Designing a Minibinder for a Recombinase Catalytic Domain

The target is a protein from Agathobacter containing a resolvase/invertase-type recombinase catalytic domain. The site considered here combines a strand near its C-terminus with a neighboring helical surface, and the binder is a miniprotein of 63 residues. All structures and outcomes below are predictions, and none rests on a binding measurement.

Target sequence: MSRGRKEIKPVRCIAYLSVFGHDREVTTYEKNQLKKIREYTQANNIELIRICHKDILGQEAVDAHFAKIAKLIEEGKAEGVIVLDMRTVSKELINAYKKVGMVKAAGGRIFSVRDGELGMNLRKFA

Starting binder sequence: MKTSIELEERPFDEGGEEKEYRVTVTVDDDTGEIKVEVKNGNREIIIRMLKAALTLLLEILNQ

Computed backbone of the complex, before any changes:
């Protein structure tokens, strides 16, 4: 117990990876993403605790993935999400920011290797 | 009632200079006033992030 010692703990993140179709091309694409994500995490005090794969078949699967991620964050089982690019979340920037909002609302952090740490906040007030 | 959307991107600063790109759009439903704030905006940030913030705000207002 180091009462006089401050310890900077890494942010425990889930990696959310794009997949592409089939075969060996999918494997190579995933390996390249993960390599870049690992480089970013090493530079930014982030610990990868889990890898989740984007479903190639639709936005509804992405919504479900982010709902599960948000629940894990609310339960304290993860502290953030990391993706290579906002396009991994959605080809439409607006939808990507909606997912950023879900993570932030759960109390988490979300990182894009290309775009940096992301934020979205919706407020209604008098 | 006021409704506000704030978007933020904080890329890793390789030059040692911290940059935060932030766009905030707020609408006052009672007065009709709209406020836009942009931090560290350039042409690309304005076209990309402000457009997204405005579209999200309009979607929320339209339900």

The binder's first strand pairs with the target strand from E117 to F125 through backbone hydrogen bonds, while its helix lies against target L93, I94, K98 and L122. Each trial makes substitutions in the best design so far, initially the starting binder. Substitutions always refer to the binder, and residues numbered above 63 always belong to the target.

Trial 1 combines E9A, L50K and T55L. Binder E9 hydrogen-bonds to target Y97 and rests against L118, close to the like-charged D115. T55 contacts I94, and L50 has no lasting contact with the target. Together the substitutions sharply reduce predicted binding. The variant cannot be placed reliably on the target, so its contacts are unknown. Losing the Y97 hydrogen bond may contribute, as may putting a charge in place of a hydrophobic helix residue.

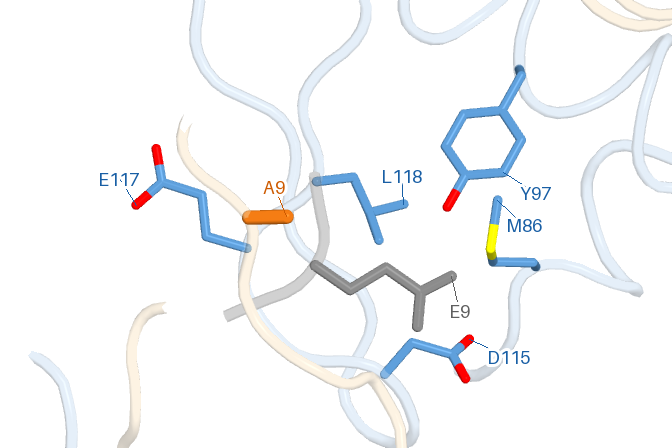
E9A, with the variant laid onto the earlier design's pose, shows the old side chain in gray, the new one in orange and target residues, including Y97, D115 and L118, in blue. Each close-up shows one of several predicted models, with close polar atoms joined by dashes; the description keeps to bonds found in a majority of the models.

Trial 2 makes S4A and K35V. Binder S4 forms a backbone hydrogen bond with target R123, while K35 lies outside the interface. The variant is predicted to associate about as readily as the starting design, which is retained. A4 keeps the bond, as expected of an interaction that needs no side chain, and V35 stays clear of the target.

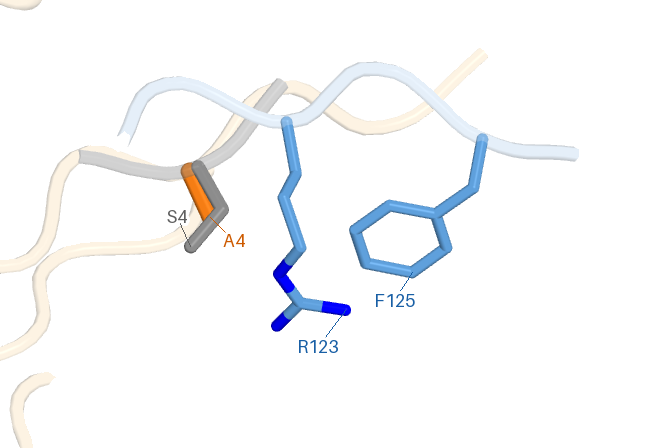
S4A is shown with target R123 and F125.

Trial 3 makes K2D and L7Y. Binder K2 pairs with the backbone of target F125 and also leans on that residue, while L7 sits against Y97 and M120. The variant ranks far below the starting design for predicted binding. No dependable pose emerges. Tyrosine may be too large for the space that leucine fills, but the charge reversal at position 2 could also be responsible.

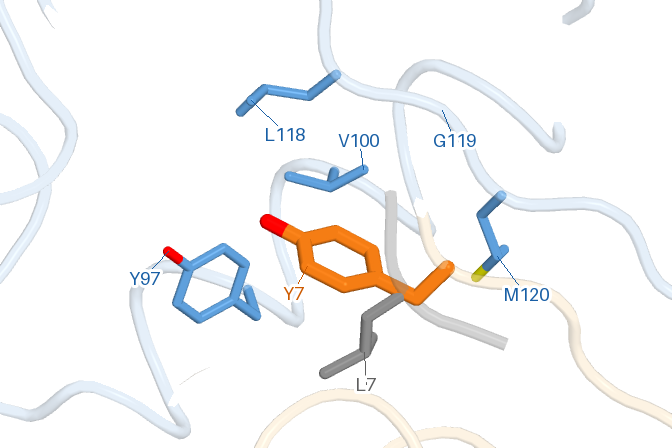
L7Y is shown with target Y97, V100, L118 and M120.

Trial 4 combines S4A, R48K and I60A. Binder S4 pairs with target R123, and in the helix R48 contacts L93 and I60 contacts L122. This variant is predicted to perform better against the target and becomes the best design so far, carrying all three substitutions forward. The existing contacts at these positions survive, and K48 adds a salt bridge to D115. That charge pairing is a plausible source of the gain, although a smaller residue at 60 might also let the helix settle more comfortably. S4A seems the least likely source, given trial 2.

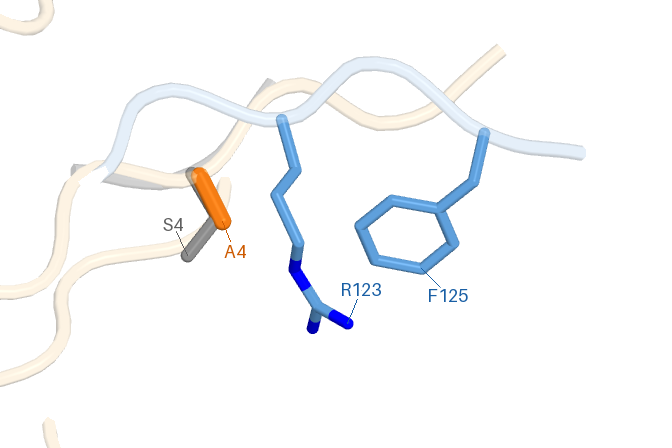
S4A is shown beside target R123 and F125.

Trial 5 makes K2R, R10K and E59D. Binder K2 and R10 pair with the backbones of target F125 and E117, respectively, and E59 forms a salt bridge with K98. The binder is predicted to be essentially unchanged, and the trial 4 design stands. All of these interactions persist, probably because each replacement keeps both the original charge and the ability to make backbone bonds.

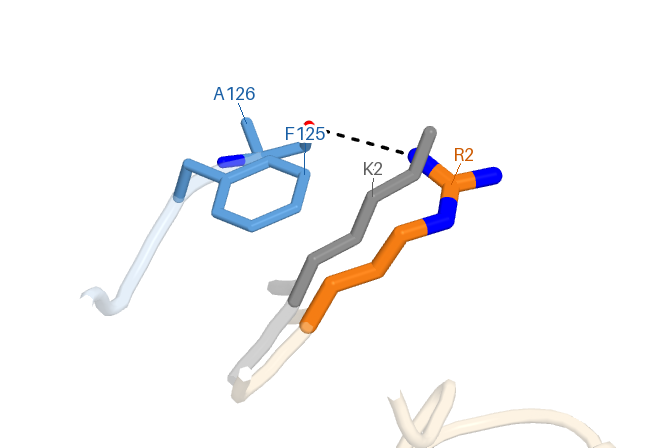
K2R is shown with target F125 and A126.

Trial 6 makes I5V and I45V. Binder I5 rests against target L122, whereas I45 makes no consistent contact. The pair appears to have little effect on predicted binding and is not kept. V5 only grazes N121 and L122, and V45 remains outside the interface. Valine is β-branched like isoleucine and suits a strand, which may be why the lighter contact is tolerated.

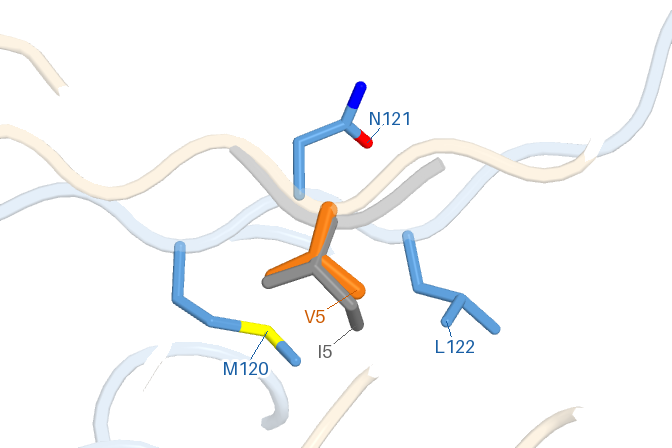
I5V is shown with target M120, N121 and L122.

Trial 7 makes E8T and V27F. Binder E8 lies against target G119 and pairs with its backbone, while V27, on the second strand, does not engage the target. The substitutions boost predicted binding, and both pass into the new best design so far. T8 preserves the backbone pairing and adds a hydrogen bond from its side chain to the backbone of G119. A short, strand-favoring residue with a hydroxyl group seems well suited to this spot. F27 makes no lasting target contact but could help through the binder's own fold, so the credit cannot be divided.

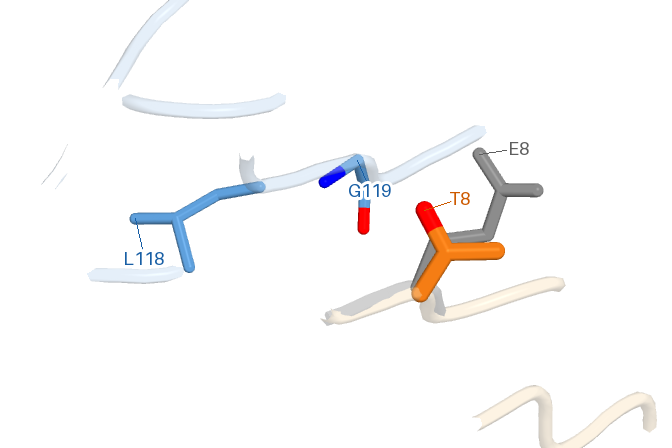
E8T is shown with target L118 and G119.

Trial 8 makes E9A and E59D. Binder E9 supplies the hydrogen bond to target Y97, and E59 the salt bridge to K98. The variant is predicted to associate less readily than the best design so far and is set aside. D59 keeps the salt bridge, but A9 merely brushes Y97, D115, E117 and L118. In the helix, K48 loses its contact with L93, and A52 loses one it had acquired with Y97. Since E59D was tolerated in trial 5, E9A is the likelier cause. Glutamate's hydrogen bond and reach apparently outweigh any repulsion from D115.

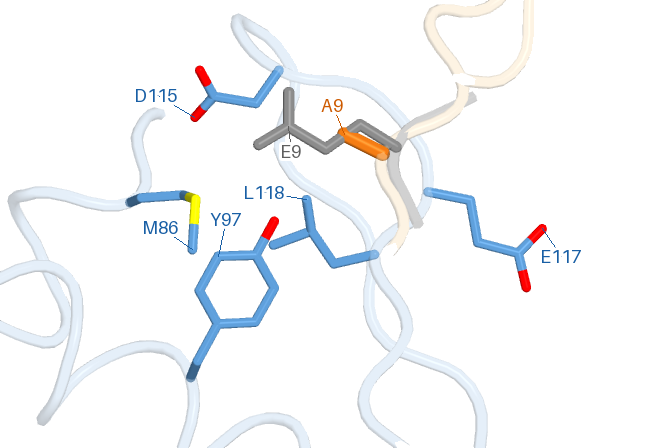
E9A is shown with target Y97, D115, E117 and L118.

Trial 9 pairs I5V with E17I. Binder I5 contacts target L122, and E17 lies in a loop outside the interface. The variant ranks about level for predicted binding, so the trial 7 design remains. V5 again makes only glancing contact with N121 and L122, and I17 finds no partner on the target. Position 5 thus seems able to spare a methyl group.

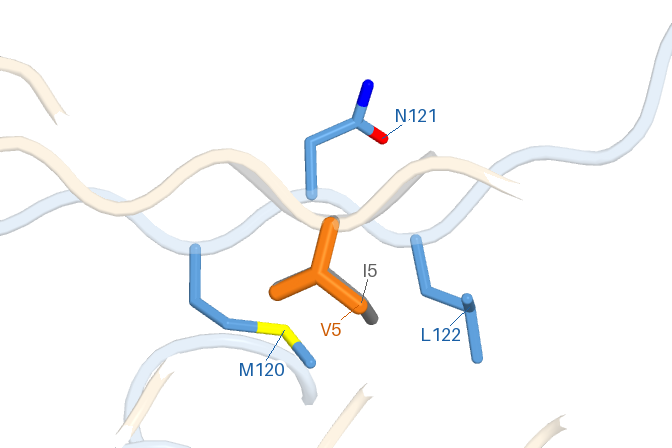
I5V is shown beside target N121 and L122.

Trial 10 combines L7V and E9A. Both original residues meet target Y97, with L7 also touching M120 and E9 also touching L118. The variant is predicted to perform worse than the best design so far and is dropped. V7 still reaches Y97 and M120, but A9 has no hydrogen bond to Y97, and K48 again loses contact with L93. The resemblance to trial 8 implicates E9A, although the shorter residue at 7 may add to the loss.

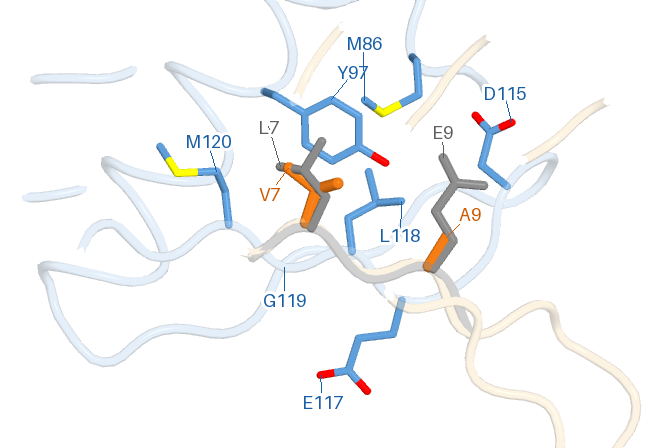
E9A and L7V are shown with target Y97, D115, L118 and M120.

Trial 11 combines I5V, T55L and E59D, at binder positions that meet target L122, I94 and K98, respectively. The result is predicted to be about as good a binder as before, and nothing is carried forward. V5 and L55 touch their partners only lightly, D59 holds the salt bridge, and binder L56 gains a contact with Y97. Small losses and gains may offset one another. This tolerance also suggests that T55L was not the main problem in trial 1.

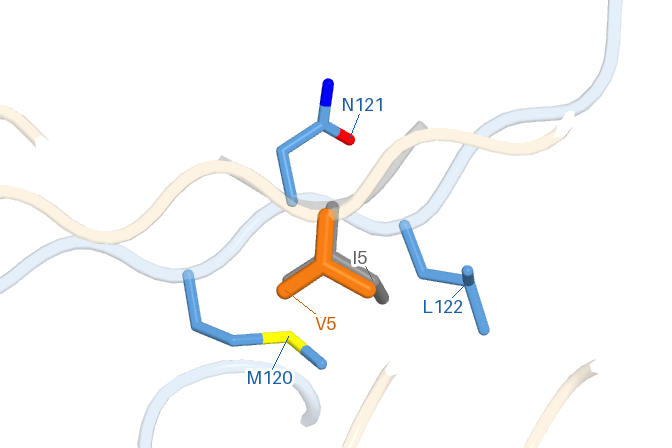
I5V is shown near target M120, N121 and L122.

Trial 12 makes K2A, E9V and L56Y. Binder K2 meets target F125, E9 hydrogen-bonds to Y97, and L56 by now nestles against I94, K98 and M120. The combination appears to impair predicted binding severely and is discarded. A2 and Y56 keep their predecessors' partners, while V9 touches D115 and L118 but cannot supply the side-chain hydrogen bond. Binder T8 gains a backbone hydrogen bond with Y97, yet the K48–D115 salt bridge disappears, as do the contacts of binder M1 with K124 and A52 with Y97. These scattered changes suggest a shifted interface, perhaps from losing glutamate at 9, crowding at 56, or both.

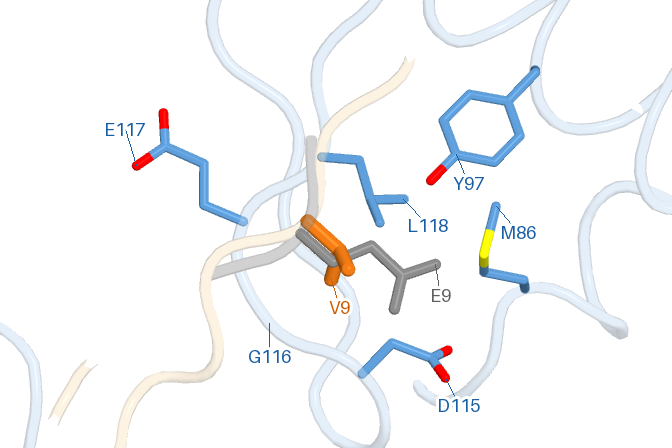
E9V is shown with target Y97, D115 and L118.

Trial 13 makes A52Y and A60L in the helix. Binder A52 sits against target L93 and Y97, and A60 against L122. The substitutions greatly reduce predicted binding, and neither is kept. Y52 adds a contact with I94 and L60 still meets L122, but K48 loses contact with L93. Touching more of the target need not mean fitting it better, and the added bulk probably displaces the helix. Tyrosine is the stronger suspect, since the starting design accommodated an isoleucine at 60.

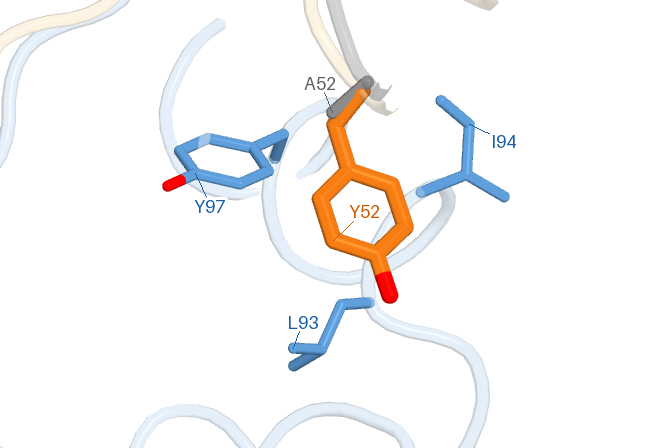
A52Y is shown with target L93, I94 and Y97.

Trial 14 makes T55L and E59D, where the original residues contact target I94 and bridge to K98. The variant is predicted to associate about as readily as the best design so far, which stays in place. As in trial 11, L55 skims I94, D59 retains the salt bridge and L56 gains contact with Y97. Either acidic side chain seems able to reach the flexible lysine.

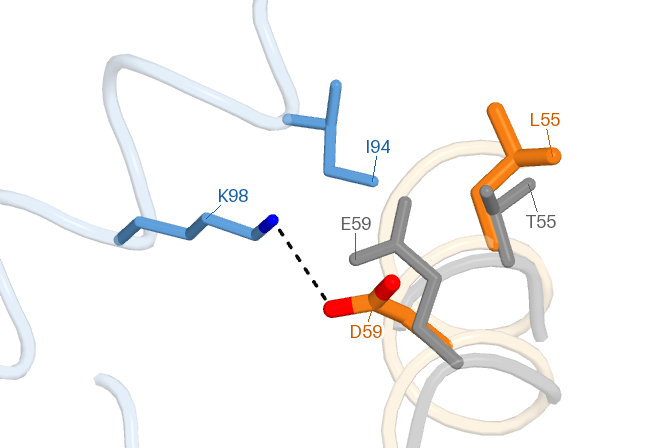
E59D and T55L are shown with target I94 and K98.

Trial 15 makes V25P and T55L. Binder V25 lies on the second strand without engaging the target, and T55 contacts I94. The variant ranks about equally for predicted binding and is not adopted. P25 stays out of the interface, and L55 again has little contact with I94, so its greater hydrophobicity seems to go unused. Proline usually disrupts strands, and the contacts do not explain why it is tolerated here.

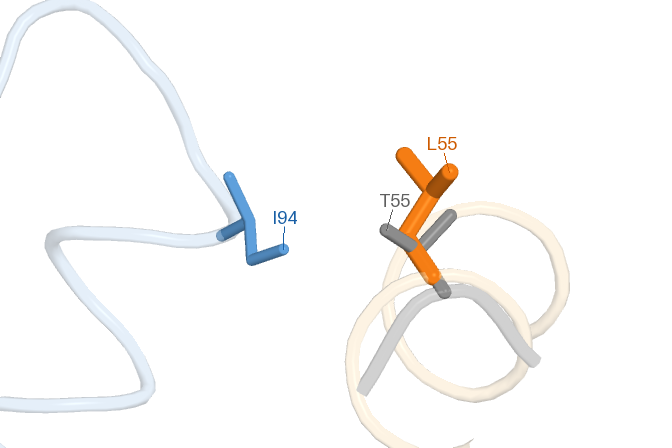
T55L is shown with target I94.

Trial 16 makes L7V and E59D. Binder L7 lies against target Y97 and M120, and E59 pairs with K98. The variant is predicted to perform worse, leaving the best design so far unchanged. V7 and D59 keep the same partners, so the contacts alone do not account for the decline. Because E59D was tolerated in trials 5, 11 and 14, suspicion falls on valine, which may fill the space less completely than leucine.

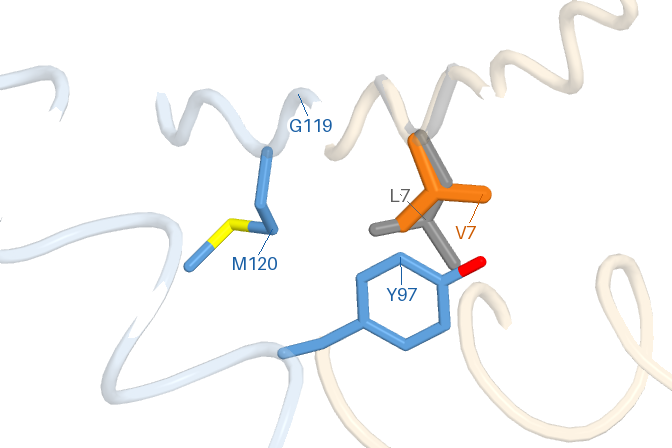
L7V is shown with target Y97, G119 and M120.

Trial 17 makes M1V and F12M. In the best design so far, binder M1 rests on target K124 and F125, and the loop residue F12 touches target A43 and N44. The binder is predicted to be neither clearly better nor poorer, and the substitutions are not kept. V1 only brushes its partners, and M12 retains just the contact with target N44. These peripheral contacts probably contribute little.

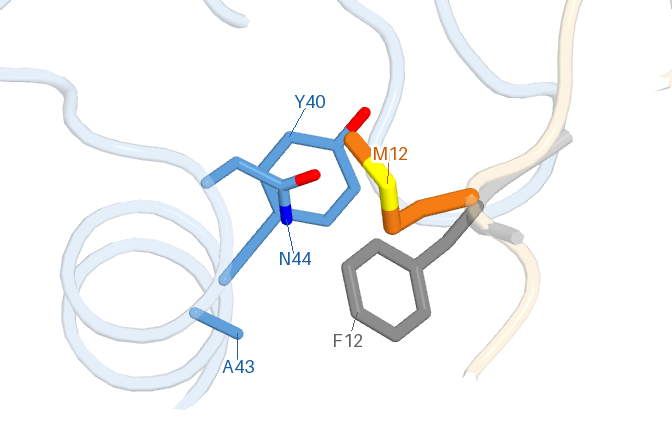
F12M is shown with target Y40, A43 and N44.

The overall best design is the one from trial 7, carrying S4A, E8T, V27F, R48K and I60A. It is predicted to bind better than the starting design, and its interface is modelled with confidence.

Final binder sequence: MKTAIELTERPFDEGGEEKEYRVTVTFDDDTGEIKVEVKNGNREIIIKMLKAALTLLLEALNQ

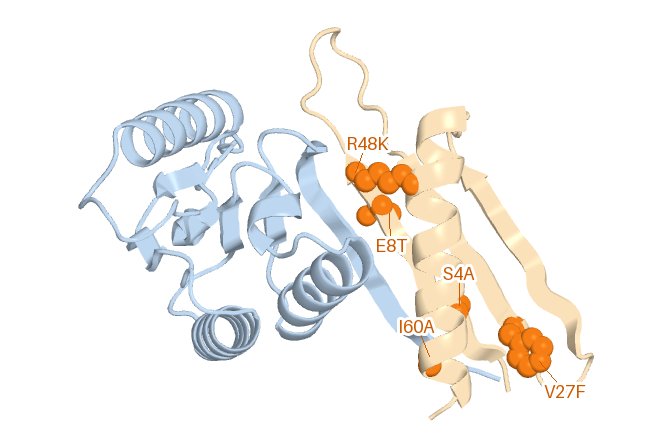
The final complex shows the target in pale blue and the binder in pale orange, with side chains that differ from the start as orange spheres.

For this target, the predictions favor a binder strand that pairs along E117 to F125, supported by a closely fitting helix. On the strand, they favor leucine at 7 against target Y97 and M120, threonine at 8 bonding to the G119 backbone, and glutamate at 9 bonding to Y97. On the helix, they favor lysine at 48 for target D115, alanine at 52 against L93 and Y97, leucine at 56 against I94, K98 and M120, either acidic residue at 59 for K98, and alanine at 60 against L122. Positions 1, 4, 5, 10, 12 and 55 tolerate the changes tried, and position 2 accepts arginine. Although the substitutions were always tested in combination, the predictions argue against removing the glutamate at 9, exchanging the leucine at 7 for valine or tyrosine, and placing a bulky aromatic residue at 52 or 56.